A nanobody against a UspA-family protein

A tyrosine sits just after two glutamates in one of the target's helices, an aromatic ring beside a pair of negative charges. The target is a nucleotide-binding universal stress protein of the UspA family, from Halohasta, possibly a single domain of it.

The target's sequence is: MTSDELLSRPVVPISGPEDAEATYNALVAHTDPADCRPLVLHVIVDTEGSDSINAQYQHANDACEQFKSRAAADGMIVGTEIRYGKPVSETIIDVAEEYNGSSIVFCSRDDGAWFDLLLGGVRTALITKSKRPVVMLPVDEDY

We start from this nanobody: EVQLVESGGGVVQPGGSLRLSCVASRISLSDSFWAWYRQTPGNQRDWLATIITDDETFYADSVKGRFTVSRDNAKNTVYLQMNSLRPEDTALYYCRDFFRSYWGQGTLVTVSS

Backbone model:
């Protein structure tokens, strides 16, 4: 699999609006926007509160829309997906199957929320159970 | 504004066939990826099949070999051909545009003797 094929249809989990710009920048550091059709995925973790569910859904919408807006400025076509009710790693694997993603792509910083998810075992589950490549792209804040 | 209208549902005997249609407006089929889902009361929607803009198709194991997704760009329509239908295929069926995160009202399929 070439690098162009690897990033042609990435499934890109994001944790919130605060990650959207950095995630986009990390992705396009490794692929041309015209050659990449990402599916941006936010997984809602159910916290047993009715108001928290609505707020989490709005947070997810904001994250997805910020990524799409940034990507649209460069002509990248972006799909979006918001899921809840299942564990994070299981959900990511399911969505990658549904989309036939070329890879599952994480863009991580040392102090980001997404990095904490990876330390919490989501990374281990993805690496051991995913049928698709799992790719880690560093966020470079010095560019 | 993009609109998706599903149709073709109905009542069918076990072993029978139906073809569902999803007509898209204000978007070319080549501008998106398309999928079919189904839902039974009290459950989440289940993914069934996806068709990508270069005509690649993918299926959930539960329907592989029985269901076929296809499209007709001249009619701006995505199809789901369902063969060898079983009572457990009874559900509300939805199509989805991956670039627009919304759902239509769906089309009901009932498989019963």
């Amino acid at each position: 699999m070439t690098s162009d094929e690897l990033l042609s249809r990435p499934v890109v989990p994001i944790s919130g609006p605060e990650d959207a710009e950095a995630t986009y920048n990390a992705l396009v550091a490794h692929t041309d926007p015209a050659d990449c059709r990402p599916l941006v995925l936010h997984v809602i973790v159910d916290t047993e509160g009715s108001d928290s569910i609505n707020a989490q859904y709005q947070h997810a919408n904001d994250a997805c829309e910020q990524f799409k807006s940034r990507a649209a400025a460069d002509g990248m076509i972006v799909g979006t997906e918001i899921r809840y009710g299942k564990p994070v790693s299981e959900t990511i694997i399911d969505v990658a199957e549904e989309y036939n993603g070329s890879s599952i792509v994480f863009c991580s910083r040392d102090d980001g929320a997404w990095f904490d998810l990876l330390l919490g075992g989501v990374r281990t589950a993805l690496i051991t159970k995913s049928k698709r490549p799992v790719v880690m792209l560093p966020v470079d804040e010095d560019y | 504004e993009v609109q998706l209208v599903e149709s073709g549902g109905g009542v069918v005997q076990p072993g029978g066939s139906l073809r569902l249609s999803c007509v898209a407006s204000r978007i070319s089929l080549s501008d998106s990826f398309w999928a079919w889902y189904r839902q039974t009361p009290g459950n989440q929607r289940d993914w069934l099949a996806t068709i990508i803009t270069d005509d690649e198709t993918f299926y959930a194991d539960s329907v592989k070999g029985r269901f076929t997704v296809s499209r007709d760009n001249a009619k701006n329509t995505v199809y789901l051909q369902m063969n060898s239908l079983r009572p457990e295929d009874t559900a509300l069926y939805y199509c989805r545009d991956f670039f627009r995160s919304y759902w239509g009202q769906g089309t009901l399929v009932t498989v019963s003797s």

Every structure here is computed, and every verdict on binding is drawn from those models, with nothing measured. Residues are numbered sequentially along each chain, without an antibody numbering scheme. Each candidate is made from the best design so far, the baseline, and compared with it. Edits are always to the binder.

We begin with F99L, which trades a CDR3 ring for a branched aliphatic side chain. The starting nanobody cannot be placed reliably on the target, so its residues have no known partners. The edit is predicted to be deleterious, and the placement stays uncertain.

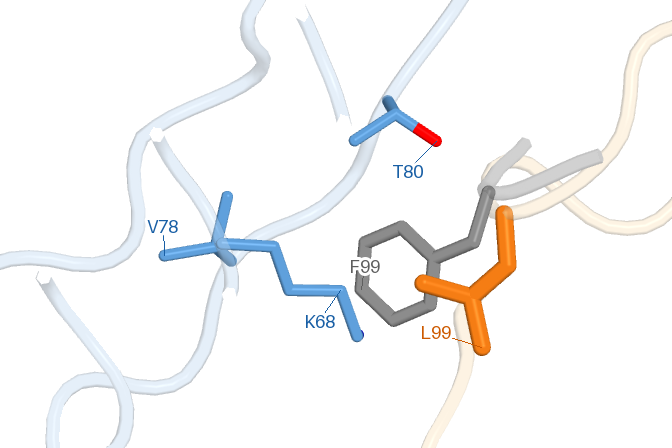
F99L near target Lys68, Val78 and Thr80, with the old side chain gray, the new one orange and target residues blue. Dashes in these pictures mark polar contacts in a single prediction; the discussion ignores those that don't recur across predictions.

F58S/R96G removes an aromatic ring from CDR2 and a positive charge from CDR3. This candidate ranks lower. With no dependable pose, we cannot say which loss matters.

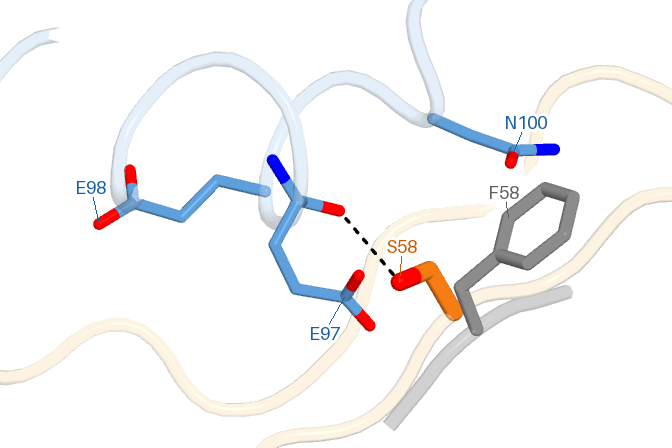
F58S beside target Glu97, Glu98 and Asn100.

F58Y keeps that CDR2 ring and adds a hydroxyl. We expect a weaker binder, and again there are no trustworthy contacts to explain it.

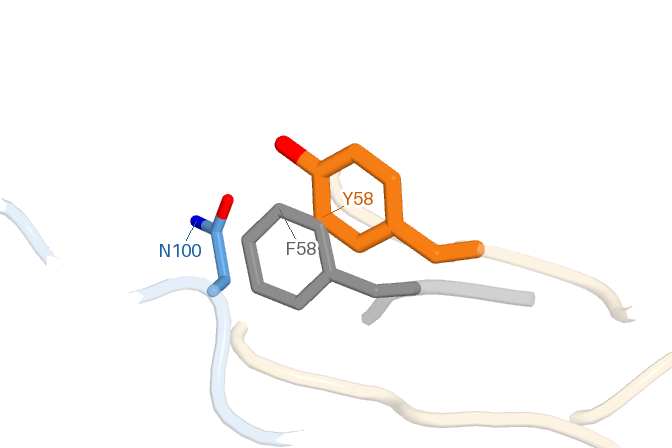
F58Y beside target Asn100.

F33W/F98M enlarges a ring in CDR1 and swaps one in CDR3 for a flexible chain. The pair is predicted to be deleterious, and the binding mode remains unresolved.

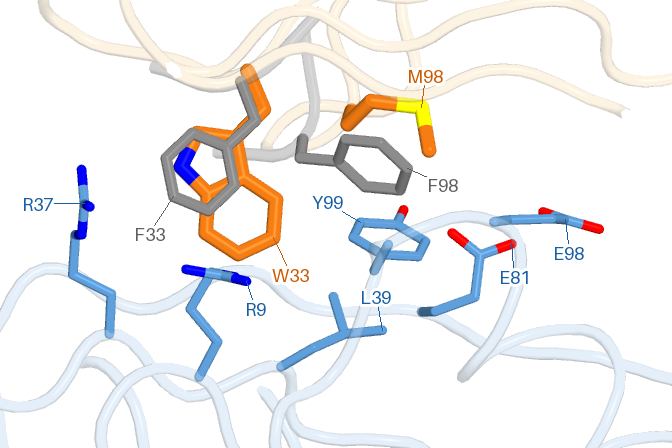
F33W/F98M among target Arg9, Leu39, Glu98 and Tyr99.

S30T/R96L adds a methyl group in CDR1 and makes the CDR3 arginine hydrophobic. It ranks lower and yields no reliable complex.

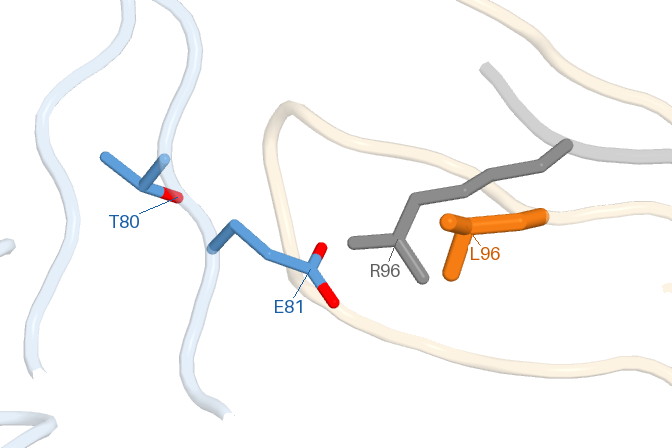
R96L near target Thr80 and Glu81.

R96I changes that arginine alone. A weaker binder is expected, still without a settled position. All three candidates lacking Arg96 have fallen behind, which suggests that its charge or reach is useful.

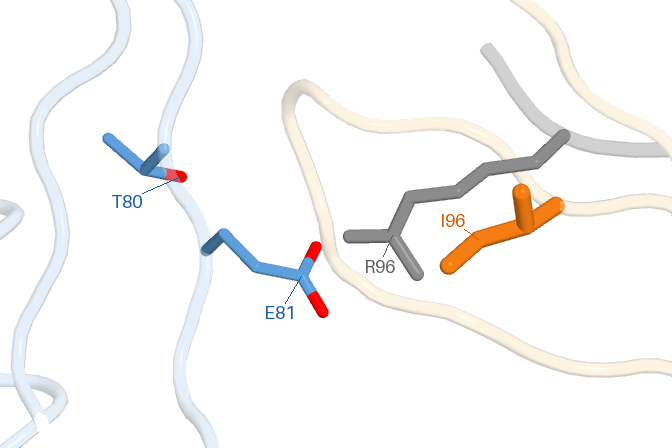
R96I near target Thr80 and Glu81.

L29V shortens a CDR1 side chain that has no known partner. The edit is predicted to be beneficial, and it becomes our baseline. We now have a credible pose, yet Val29 makes no consistent contact with the target. Its effect may be indirect, perhaps through the shape of the loop.

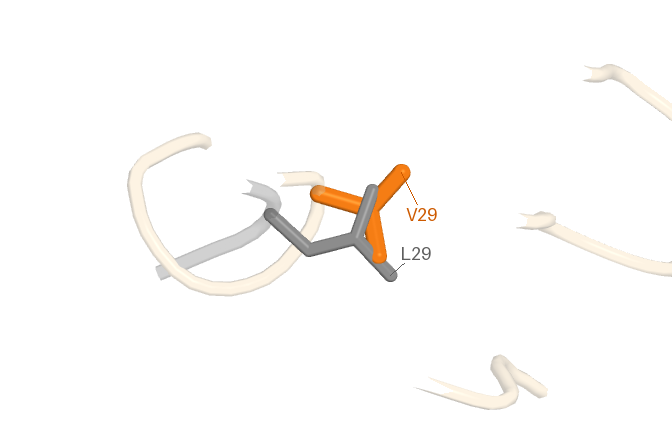
L29V, with no target residue close enough to draw.

W34M replaces a CDR1 tryptophan that has no steady partner on the target. The candidate ranks far lower, and the pose becomes unreliable. This position usually faces into a nanobody's core, so the large ring may support the loops from beneath.

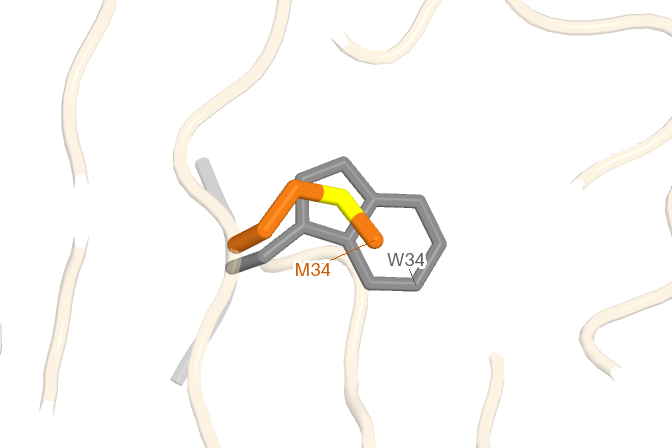
W34M, with no target residue within drawing range.

I52V takes one carbon from a CDR2 residue that rests against target Arg9. We expect a much weaker binder. The model no longer places it with confidence. An arginine's aliphatic stem offers a packing surface, and valine may be too short to use it.

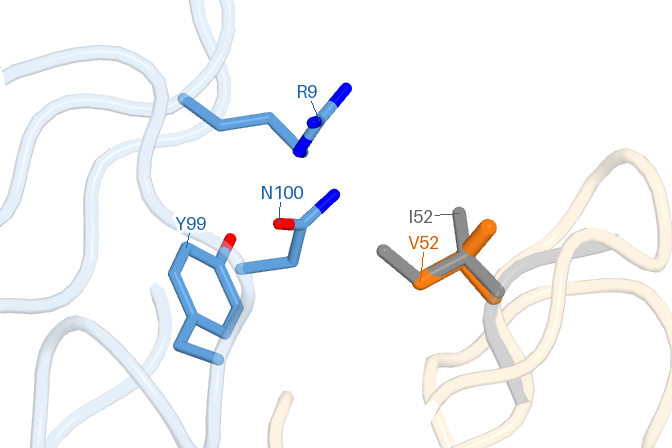
I52V near target Arg9, Tyr99 and Asn100.

I52H/R96A changes that same isoleucine along with Arg96. In the baseline, Arg96 forms a salt bridge with target Glu81 and hydrogen-bonds to the backbone of target Thr80, though it also lies near the like charge of target Arg83. The pair is predicted to be strongly deleterious, leaving no dependable pose. Alanine cannot make those polar bonds, and histidine is a poor mimic of isoleucine, so either could be responsible.

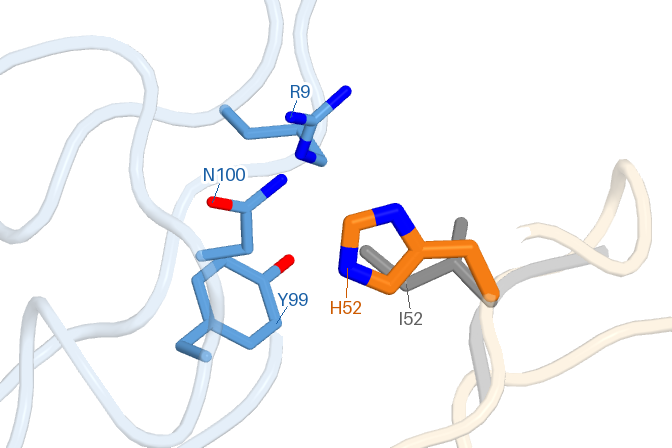
I52H near target Arg9, Tyr99 and Asn100.

F98P alters the CDR3 ring that packs against target Leu39, Glu98 and Tyr99. It ranks far lower, and its placement is uncertain. Proline removes the broad aromatic face and constrains the backbone, and both probably hurt.

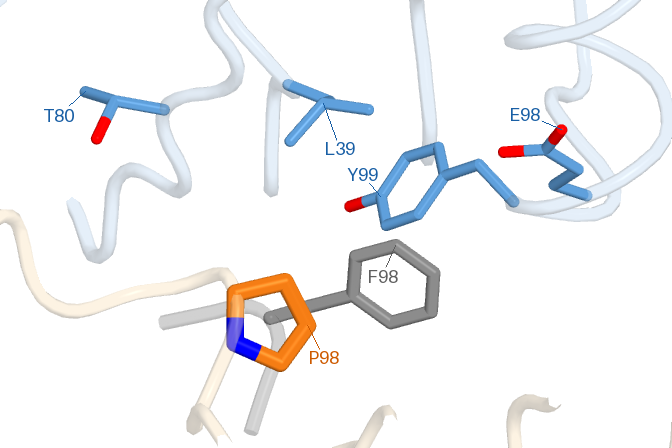
F98P among target Leu39, Thr80, Glu98 and Tyr99.

F99T moves one position along. Binder Phe99 lies against target Arg37, Ile77, Val78, Gly79 and Tyr99, and makes a backbone hydrogen bond with target Lys68. The expected result is a weaker binder, with no well-defined pose. A small polar side chain plausibly covers this largely nonpolar patch poorly.

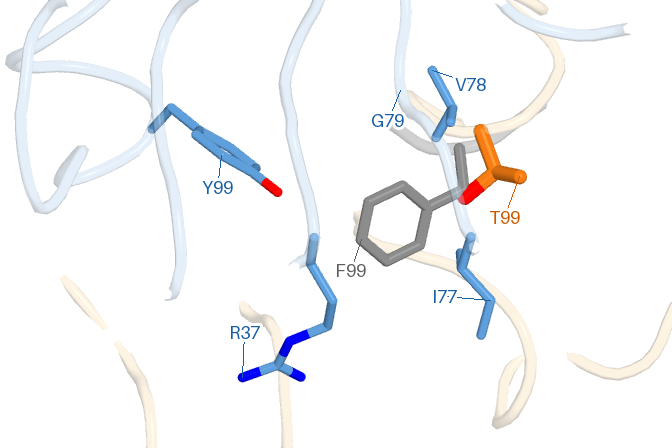
F99T among target Arg37, Ile77, Val78, Gly79 and Tyr99.

F99Y keeps the ring on that patch and adds a hydroxyl. This is predicted to be deleterious, and confidence in the pose is lost. Threonine and tyrosine differ greatly in size, so their shared polarity may be the trouble.

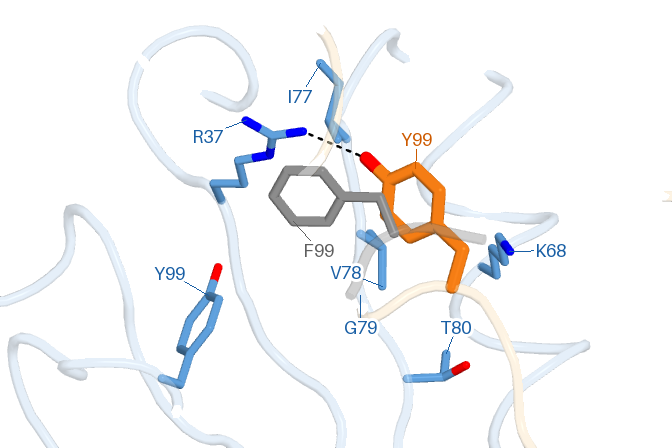
F99Y among target Arg37, Lys68, Ile77 and Tyr99.

F98Y adds a hydroxyl to the neighboring ring, the one against target Leu39, Glu98 and Tyr99. The candidate ranks lower. The nanobody adopts a different pose, with Tyr98 against target Tyr57, Ile82 and Arg83. We can infer that the original site accommodates the hydroxyl poorly.

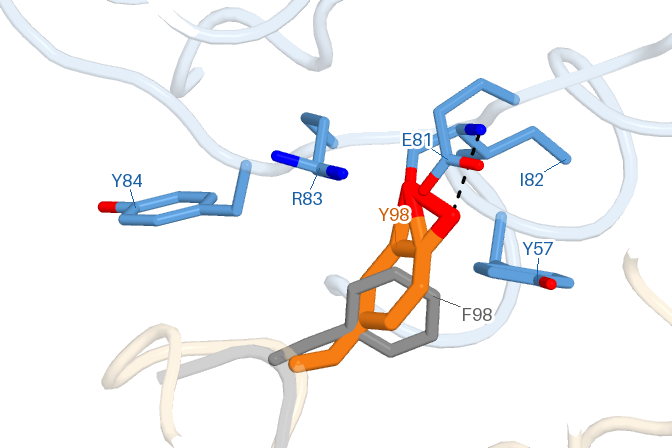
F98Y in its new pose, near target Tyr57, Ile82 and Arg83.

I52L/S101P rebranches the side chain against target Arg9 and replaces a CDR3 serine that hydrogen-bonds to both the backbone and side chain of target Thr80. A much weaker binder is expected, and no convincing complex emerges. Proline has neither a hydroxyl nor a backbone NH to offer, but leucine's shape could also be at fault.

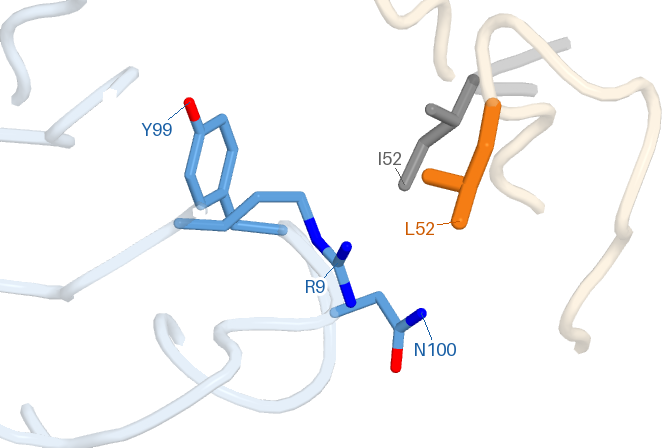
I52L near target Arg9, Tyr99 and Asn100.

F33I/F99L makes two rings aliphatic. Binder Phe33 packs against target Arg9 and Tyr99, while binder Phe99 covers the patch around target Ile77. The pair is predicted to be strongly beneficial, and we carry both edits forward. Ile33 keeps the same two partners. Leu99 retains target Arg37, Ile77 and Tyr99, but loses Val78, Gly79 and the bond to Lys68.

Nothing is gained in contacts, so perhaps the smaller hydrophobes simply fit better around target Tyr99. F99L alone ranked lower on the starting nanobody, but that background lacked Val29 as well as Ile33, so neither edit can take the credit by itself.

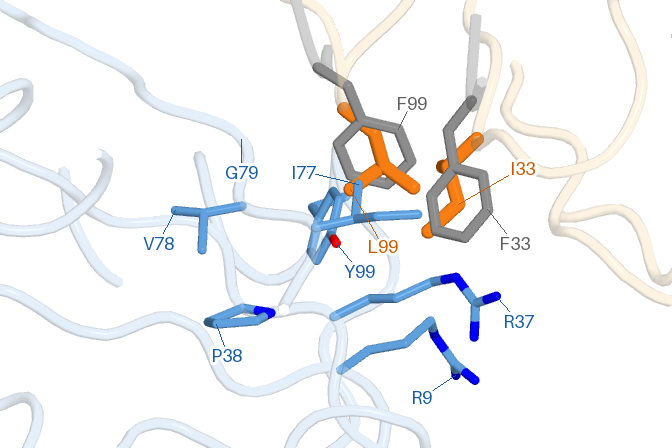
F33I/F99L around target Arg9, Arg37, Ile77 and Tyr99.

E56S removes a negative charge from a CDR2 position with no lasting target contact. It ranks higher and joins the baseline. Ser56 has no steady partner either. The target is rich in acidic residues, so reduced long-range repulsion is a possible reason.

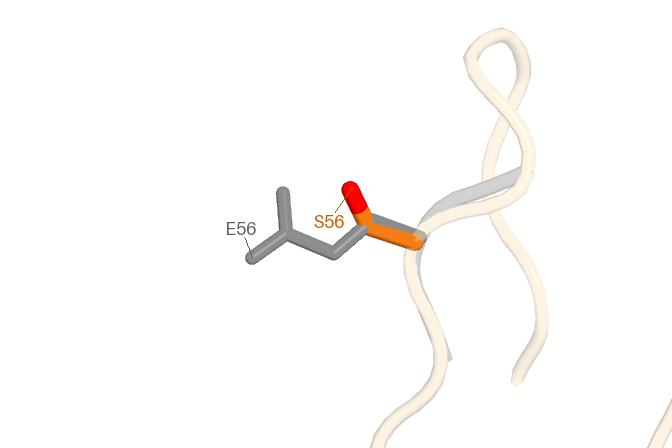
E56S, with no target residue near enough to show.

F98Y returns on this newer baseline, where Phe98 still packs against target Leu39, Glu98 and Tyr99. Now we expect a much weaker binder, with no reliable pose at all. The hydroxyl has been unfavorable in both backgrounds, consistent with a site that prefers a nonpolar ring.

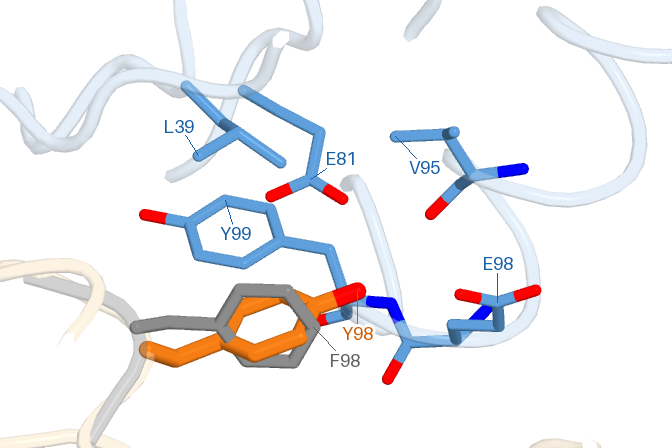
F98Y laid onto the baseline's pose, among target Leu39, Glu81, Val95, Glu98 and Tyr99.

The best design overall carries L29V/F33I/E56S/F99L. It ranks far higher than the start, and its interface is predicted with confidence.

Its sequence is: EVQLVESGGGVVQPGGSLRLSCVASRISVSDSIWAWYRQTPGNQRDWLATIITDDSTFYADSVKGRFTVSRDNAKNTVYLQMNSLRPEDTALYYCRDFLRSYWGQGTLVTVSS

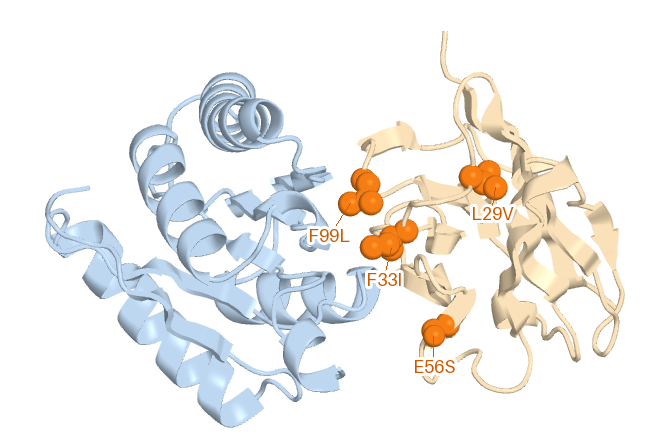
The final complex, with the target pale blue, the binder pale orange and the side chains that differ from the start as orange spheres.

So what does this target want? The predictions favor nonpolar side chains around its Tyr99. Binder Ile33 reaches that ring and Arg9, binder Phe98 reaches it along with Leu39 and Glu98, and binder Leu99 reaches it along with Arg37 and Ile77. Phenylalanine is preferred at 98, while the aliphatic residues at 33 and 99 are supported only as a pair.

Beside this cluster, the models favor polar partners for the target's strand: binder Arg96 for Glu81 and binder Ser101 for Thr80, although the serine was never changed alone. On the helix, target Glu98 takes hydrogen bonds from binder Tyr37 and, through its backbone, from binder Thr50. Binder Trp47 packs against target Glu97 and Glu98, binder Phe58 rests on target Asn100, and binder Gln44 bonds to the backbone of target Tyr84. Of these five binder residues, only Phe58 was varied.

Away from the steady contacts of the final model, the predictions favor Val29, Trp34, Ile52 and serine over glutamate at 56 in the binder. They argue against hydroxyls at 98 or 99, proline at 98, shortening Ile52 and giving up the arginine at 96.